Designing a minibinder against an Oscillospiraceae helix-turn-helix domain

The target is a helix-turn-helix domain from Oscillospiraceae.

Target sequence: MNEFGNRLKKIRIEKNMSQKDFASRANIDKSMMCRYENGEKRPTYEALCSIAREHNISLDYLCGLQQSGTVSLIGLTDGQADCVRLLIDAFHEYNNTVRKRLSDEQYRVLGQILAEFLK

Starting binder sequence: DMFDRPFNKEEKRVLKEVLLAAIDLAVATVAVEKAKGSGVSKELKDELIAAKANYERLKKEFQDLRKKNA

Modelled complex:
């Protein structure tokens, strides 16, 4: 029924944002955002792109064509994007092999190692 | 600058190995630190030494590839 509007609201709530703040960040007035969430109006292509860009979500996720857990690489250089993709691949491989989440201390030490490597 | 140009196929392969080795090194480092209160076993010390050596080898391999392809 109103899958897009419900998904839009879910994304906003997950980001802990009011309709006003969520709309203004994407250069959309609050009343129009309310109509999008309620299914009273379908966003234009430009509105969809603005929401995706300013809130760092993919159009596919916003439109329900992807499962949650995707991240946008918009605004990254090609090298940065490659590095992010490879880090995600490494975490997938680690999780499939070890089947444990890293602890906060392990993440801290990993950050130190990577900071030195990426200098 | 590591990010001044994109990575080719071989650089991406080695970079992924560096990132995996960094994760392993972080895990081994914390394991040794946690064990200091109860005595660090030879097995933990050997794992840390191996993880560090593997990370450093892969890091050097990646750096050499970046220089070669620059």
């Amino acid at each position: 029924m109103n899958e897009f509007g419900n998904r839009l609201k879910k994304i906003r709530i997950e980001k802990n944002m009011s309709q006003k703040d969520f709309a203004s960040r994407a250069n959309i007035d609050k009343s129009m955002m309310c109509r999008y969430e309620n299914g009273e109006k379908r966003p234009t292509y430009e509105a969809l792109c603005s929401i995706a860009r300013e809130h760092n979500i993919s159009l596919d996720y916003l439109c329900g064509l992807q499962q949650s857990g995707t991240v946008s690489l918009i605004g990254l250089t090609d090298g940065q994007a490659d590095c992010v993709r490879l880090l995600i691949d490494a975490f997938h491989e680690y999780n499939n092999t070890v089947r444990k989440r890293l602890s906060d201390e392990q993440y801290r030490v990993l950050g130190q190692i990577l900071a030195e490597f990426l200098k | 600058d590591m990010f001044d140009r994109p990575f080719n196929k071989e650089e991406k392969r080695v970079l992924k190995e560096v990132l995996l080795a960094a994760i392993d090194l972080a895990v081994a480092t914390v394991a040794v630190e946690k064990a200091k209160g109860s005595g660090v076993s030879k097995e933990l010390k050997d794992e840390l030494i191996a993880a560090k050596a593997n990370y450093e080898r892969l890091k050097k391999e990646f750096q050499d590839l970046r220089k070669k392809n620059a």

All structures and outcomes described here are computed from predicted models of the binding interface, and none is measured.

The first mutant is L25K+A26S+Y55M. In the binder's first helix, L25 touches target I113 and A26 sits against target V109 and L110, while Y55 reaches target I113 from the second helix. The combination is expected to reduce affinity, so the starting design remains the running best. K25 still meets I113, S26 adds hydrogen bonds to the target backbone at Q106 and L110, and M55 shifts to target F117. Placing polar groups against a hydrophobic patch may cost more than the new bonds repay, though no single substitution can be blamed.

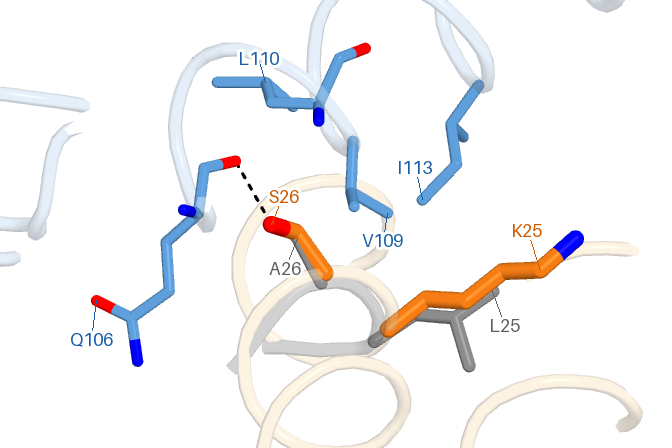
A26S and L25K beside target Q106, V109, L110 and I113, with old side chains in gray, new ones in orange and target residues in blue. The close-ups each come from a single predicted structure, whose polar contacts are dashed; the description keeps to bonds found in a majority of the models.

L20Q changes a first-helix leucine that rests on target A90 and E93. It is predicted to be harmless, but brings no gain and is not kept. The glutamine stays against A90 and hydrogen-bonds to E93, and binder K16 picks up target L86. This partly polar site seems to accept a hydrogen bond in exchange for some hydrophobic contact.

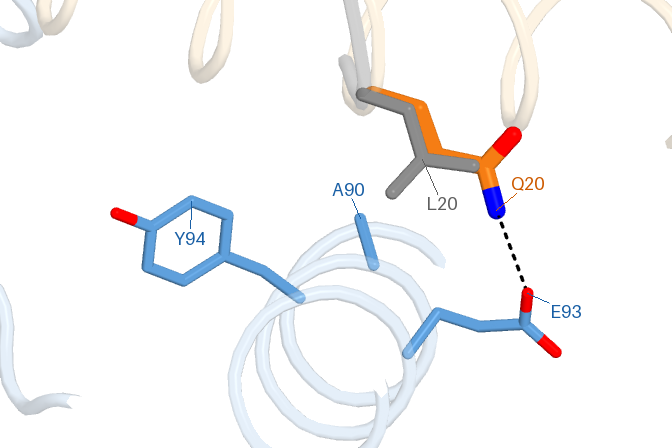
L20Q with target A90, E93 and Y94.

A22M lengthens a first-helix residue that only grazes target L110, I113 and L114. Predicted affinity is about the same, and alanine stays. The methionine reaches target I113, L114 and F117, but contacts shift in the binder's N-terminal loop, where M2 lets go of target F117 and L118. The gains and losses may cancel.

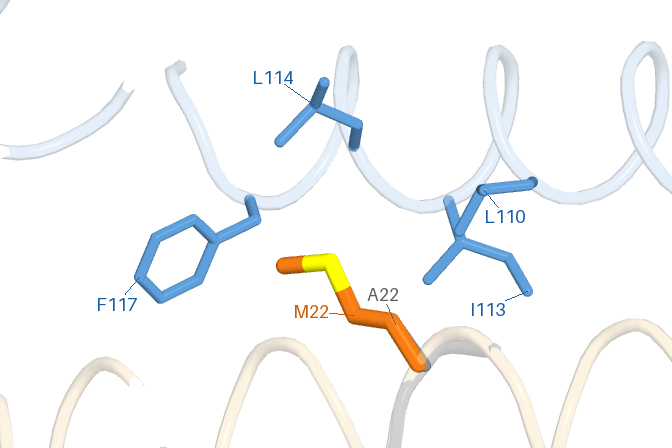
A22M among target L110, I113, L114 and F117.

Next is I23Y, at a first-helix position surrounded by target A90, F91, Y94, L102 and L110. This substitution is predicted to be very harmful. The mutant cannot be placed on the target with confidence, so its contacts are unknown. A rigid ring with a polar tip is probably a poor fit for this largely hydrophobic pocket.

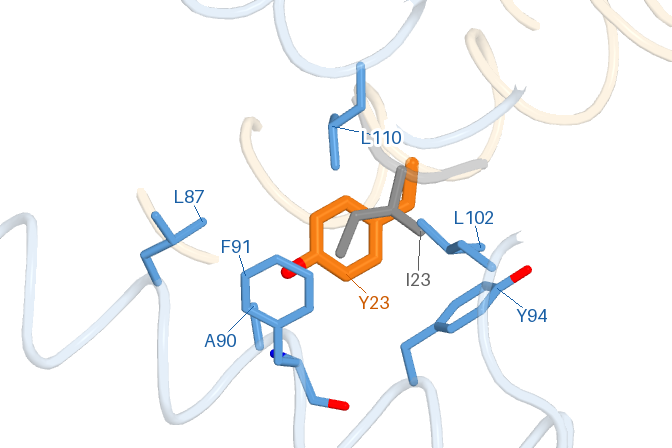
I23Y and surrounding target residues, including A90, F91, Y94, L102 and L110.

One helical turn earlier, L19F replaces a leucine lying against target L86 and L87. The change is expected to enhance affinity, and this mutant becomes the running best. F19 keeps both partners and adds target C83, L114 and F117, although binder V27 loses its contact with target Y94. The ring likely fills a hydrophobic space between two target helices that leucine cannot span.

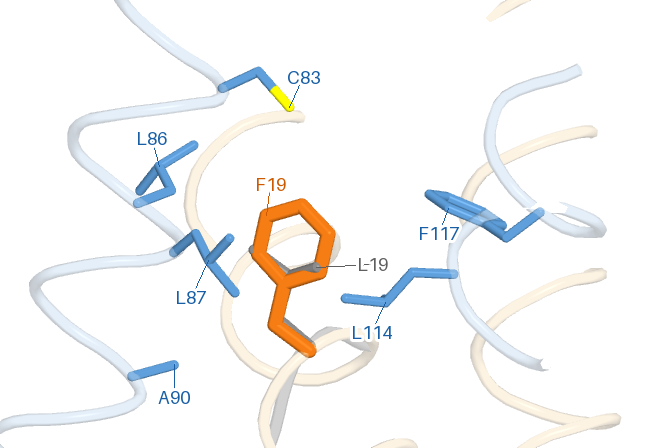
L19F with target C83, L86, L87, A90, L114 and F117.

With F19 in place, K16R alters a first-helix lysine that touches target D89 and A90 and forms a salt bridge with target E93. Little change in affinity is expected, and lysine is retained. Arginine preserves the salt bridge without the other contacts, which suggests that either positive side chain can serve beside this acidic patch.

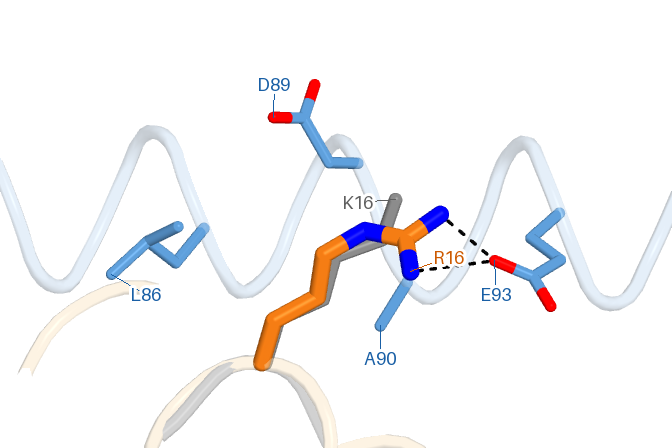
K16R near target L86, D89, A90 and E93.

K12F+I23Y puts two aromatic residues into the first helix. K12 lies against target D82 and L86, with a salt bridge to D82, and I23 contacts target F91, Y94, L102 and L110. A large reduction in affinity is expected. No reliable arrangement of the complex emerges. I23Y behaves this way alone and could account for the result, leaving the effect of K12F unknown.

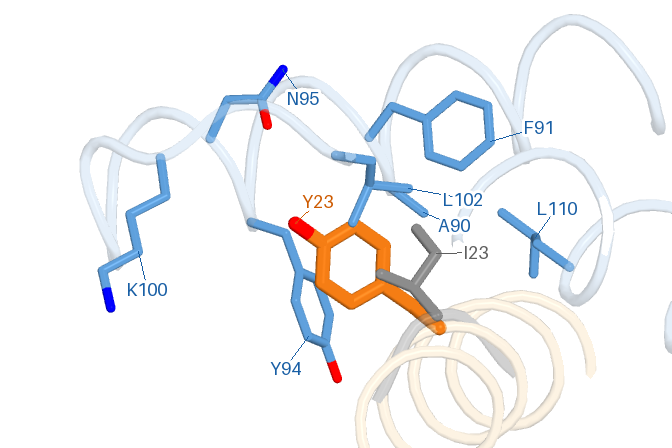
I23Y from K12F+I23Y, with target residues including F91, Y94, N95, K100 and L102.

F3N+V30I acts at opposite ends of the interface. Loop residue F3 sits on target G79, Q80 and C83, and V30 in the first helix meets target E105, Q106 and V109. The pair is predicted to be harmful. I30 keeps the valine's partners, whereas N3 retains Q80, makes a backbone hydrogen bond to target T77 and gives up G79 and C83. Loss of the aromatic ring is a plausible cause, although V30I may contribute.

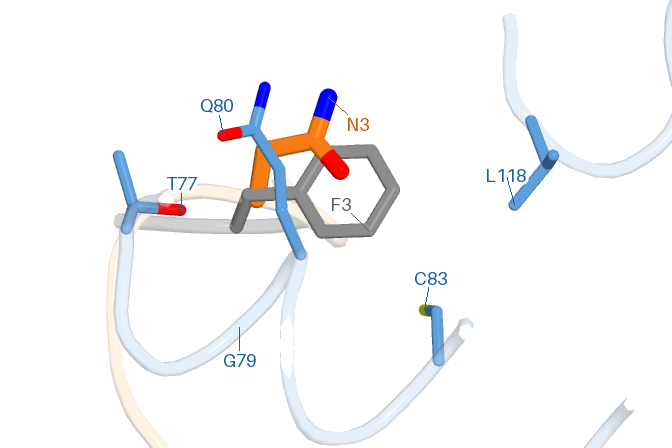
F3N with target T77, G79, Q80, C83 and L118.

P6R replaces a loop proline that makes only glancing contact with target D78, G79 and D82. The prediction is that it is harmless, with no advantage to carry forward. Arginine engages those residues no more closely, despite the two nearby negative charges. Binder F3 and D4 gain backbone hydrogen bonds to the target and F3 trades some packing partners, apparently to no net effect.

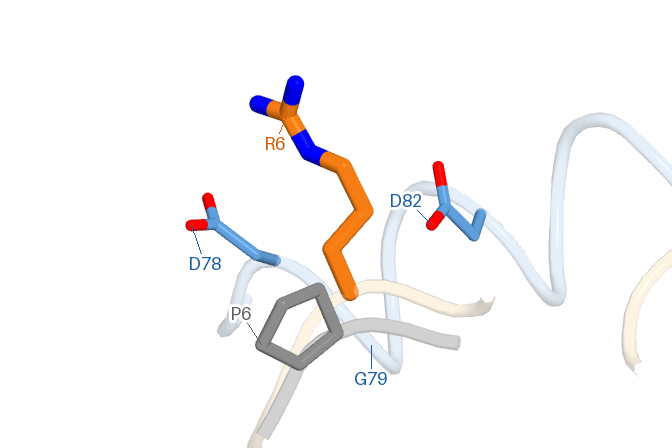
P6R near target D78, G79 and D82.

F7R changes the next loop residue, a phenylalanine resting on target G79 and D82. It is expected to reduce affinity. Arginine hydrogen-bonds to the backbone of G79, but loses the packing and forms no salt bridge with D82. The site may prefer a nonpolar side chain even though an acidic residue is close.

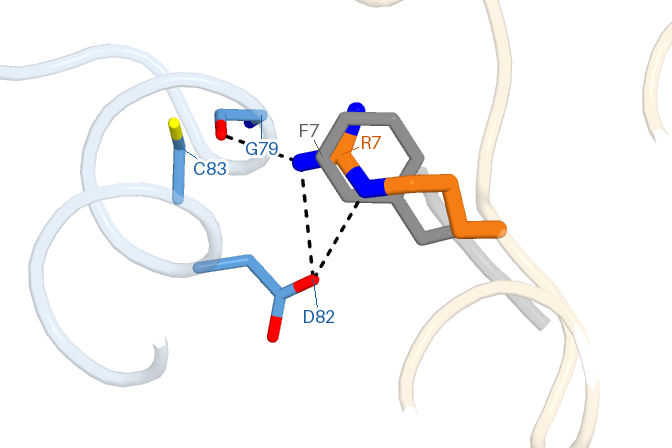
F7R beside target G79, D82 and C83.

L20V+I23S shortens two first-helix side chains: L20, on target A90 and E93, and I23, among target F91, Y94, L102 and L110. Together they are predicted to be harmful. V20 scarcely reaches the target and S23 keeps only Y94. Binder F19 gains target A90 and binder D24 hydrogen-bonds to target Y94, but these probably cannot make up for an underfilled hydrophobic pocket and the contact lost beside it.

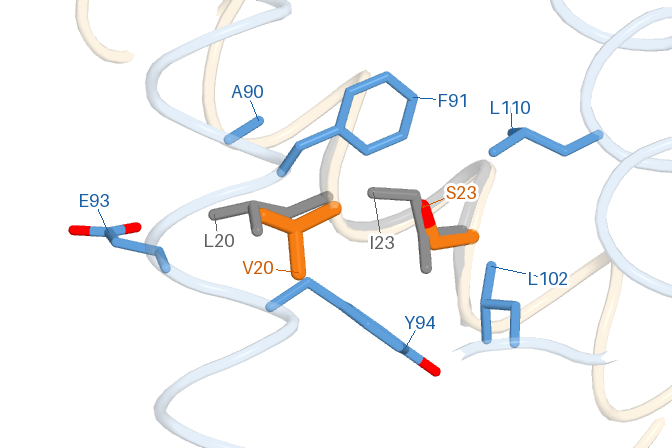
I23S and L20V with target A90, F91, E93, Y94, L102 and L110.

In V27L+K59M, the first-helix valine lies at the fringe of target Y94, L102 and Q106, and the second-helix lysine leans on target F117. This mutant is expected to reduce affinity sharply. Its modelled placement is too uncertain to give contacts. Leucine might crowd the target at position 27, but the change at 59 could equally be responsible.

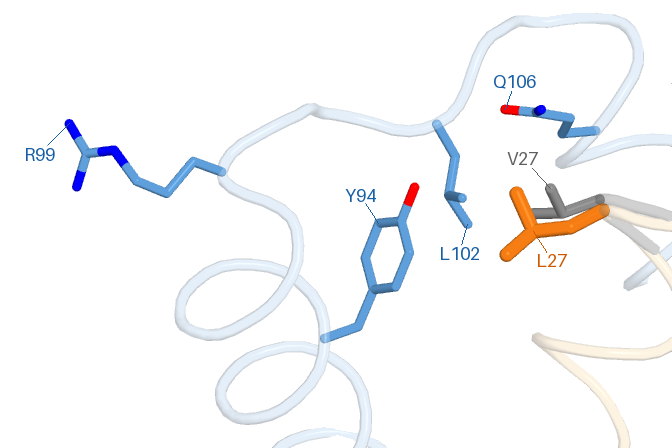
V27L near target Y94, R99, L102 and Q106.

F19L+L25F+K34E makes three changes along the first helix. F19 spans target C83, L86, L87, L114 and F117, L25 touches target I113, and K34 has no consistent partner. The set is predicted to be harmful. L19 reaches only L86 and L87, F25 stays on I113, and E34 finds no stable contact. Undoing L19F is the likeliest cause, given the earlier comparison of those two residues alone.

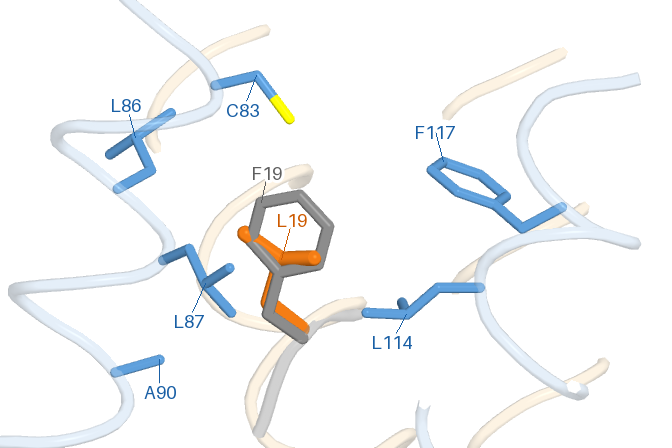
F19L with target C83, L86, L87, A90, L114 and F117.

P6A+F7L alters the loop, where P6 skims target D78, G79 and D82 and F7 lies on target G79 and D82. The pair is predicted to be helpful, and both substitutions join L19F in the running best. A6 remains peripheral, while L7 rests on D82 and hydrogen-bonds to it through the binder backbone. Binder F3 gains a backbone-to-backbone bond with target Q80, and binder L15 reaches target C83. Removing the proline's constraint, slimming residue 7, or both may let the loop settle more closely.

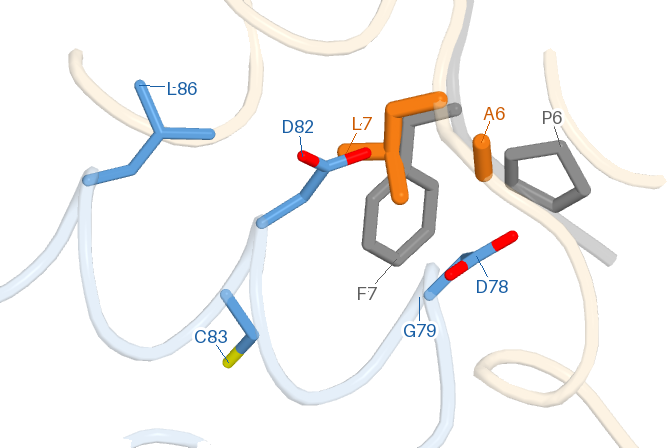
F7L and P6A with target D78, G79, D82, C83 and L86.

On this background comes D4L+F19M. Loop residue D4 hardly contacts target T77, D78 and G79, while F19 bridges target C83, L86, L87, L114 and F117. Reduced affinity is expected. L4 touches T77 and bonds to G79 backbone to backbone, but M19 holds only L87, and binder F3 and K16 lose some packing. A flexible methionine seems unable to replace the broad ring, though D4L may share the blame.

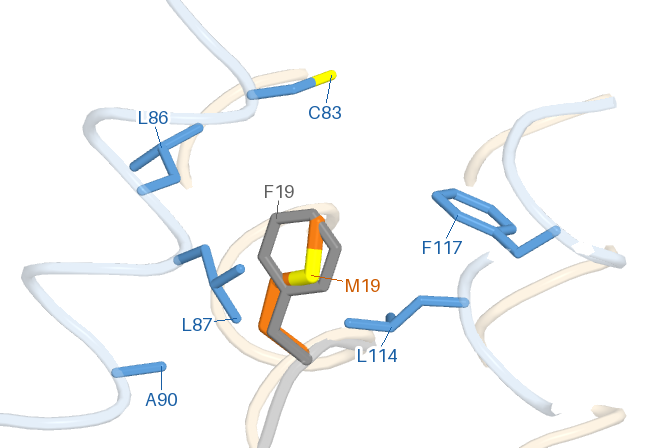
F19M among target C83, L86, L87, A90, L114 and F117.

K12Y+A22F replaces a first-helix lysine that now touches just target L86, along with the alanine at the edge of target L110, I113 and L114. The mutant is predicted to be very harmful. It yields no dependable model of the complex. Position 22 accepts methionine in the starting design, so a rigid ring may crowd a space that a flexible chain can enter, but K12Y cannot be ruled out.

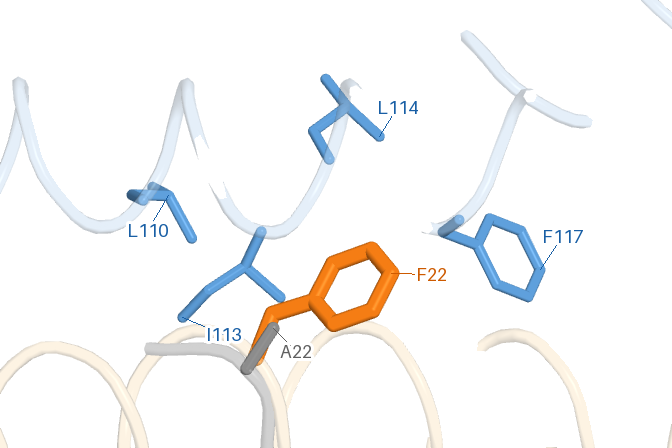
A22F beside target L110, I113, L114 and F117.

R5G+K16N+V27P spans the loop and first helix. R5 brushes target D78 and G79, and V27 is similarly loose against target Y94, L102 and Q106. K16 lies along target D89, A90 and E93, forming a salt bridge with E93. The combination is expected to reduce affinity. G5 gains a backbone bond with G79 and P27 meets Q106, but N16 largely withdraws from the target, and binder I23 exchanges target L102 for A90. Losing the lysine's reach and charge is a likely explanation, though it is not isolated here.

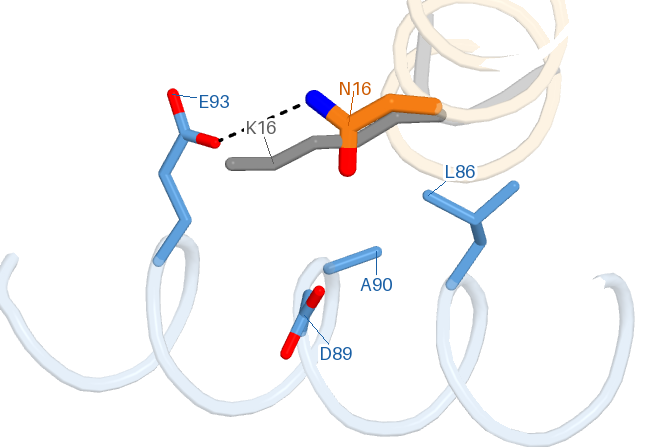
K16N near target L86, D89, A90 and E93.

In F3W+I23M+V27P, the old F3 contacts target G79, Q80, C83 and L118, with backbone hydrogen bonds to target T77, G79 and Q80. I23 sits among target F91, Y94, L102 and L110, and V27 has little contact. The three together are expected to enhance affinity, and all enter the running best. W3 keeps the backbone bonds, lies against target C83, F117 and L118, and hydrogen-bonds to the backbone of L118. M23 trades target L102 for A90, and P27 meets target Q106. Binder D4 also gains a backbone bond with target G79, and binder L20 reaches target Y94. Tryptophan's larger ring and its hydrogen-bond donor may secure the loop, but the credit belongs to the set.

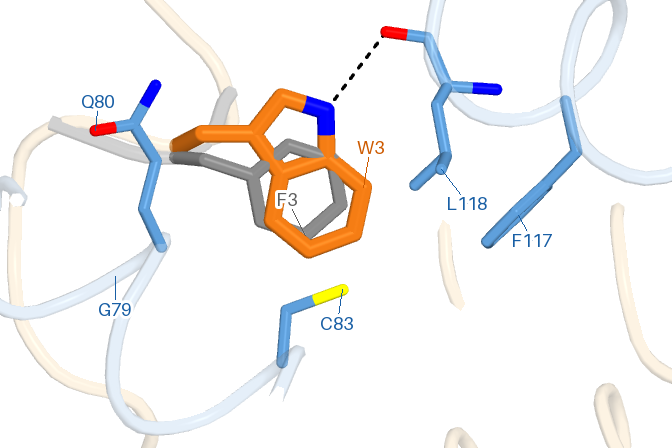
F3W with target G79, Q80, C83, F117 and L118.

D4L+L7Y changes two loop residues that hydrogen-bond through their backbones, D4 to target G79 and L7 to target D82, which L7 also rests on. The pair is predicted to be very harmful and is not kept. L4 loses its bond and most contact, while Y7 keeps the interactions with D82 and adds target C83 and L86. These contacts do not readily explain so large a drop.

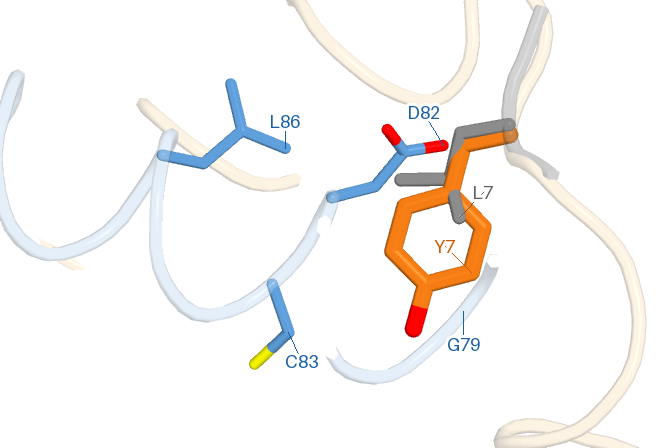
L7Y beside target G79, D82, C83 and L86.

The best design overall carries F3W+P6A+F7L+L19F+I23M+V27P. It is expected to have far higher affinity than the starting design, and its interface is predicted with confidence.

Final binder sequence: DMWDRALNKEEKRVLKEVFLAAMDLAPATVAVEKAKGSGVSKELKDELIAAKANYERLKKEFQDLRKKNA

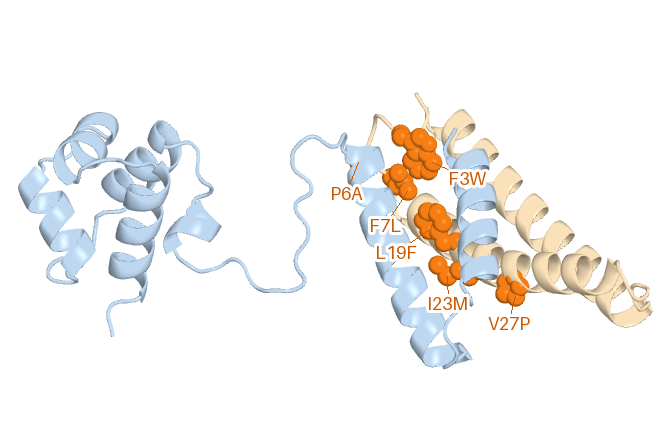
The whole final complex, with the target in pale blue, the binder in pale orange and side chains that differ from the start as orange spheres.

The predictions favor a binder that lays a hydrophobic helical face across two target helices. The clearest preference is for phenylalanine at binder position 19, linking target C83, L86 and L87 to L114 and F117. Position 23 suits a medium-sized nonpolar residue, isoleucine or methionine, against target F91, Y94 and L110. Binder L15, V18, L25, A26, P27, T29 and V30 extend this face, and Y55, K59 and F62 on the second helix cover target I113 and F117, although none of these is varied alone.

At the edge, the predictions favor a long, positive side chain at binder position 16 to pair with target E93, while position 20 accepts leucine or glutamine. In the binder's loop they favor an aromatic residue at 3, tryptophan in the best design, and alanine with leucine at 6 and 7, alongside backbone hydrogen bonds to target T77, G79, Q80 and D82.

The substitutions that the predictions disfavor individually are I23Y and F7R. Others warrant caution only on the evidence of combinations: short polar residues at 3, 16 or 23, methionine at 19, polar residues at 25 and 26, aromatic rings at 12 and 22, V27L+K59M, and D4L+L7Y. Added hydrogen bonds or bulk do not reliably improve predicted affinity, and they seem most useful when the existing hydrophobic packing is preserved.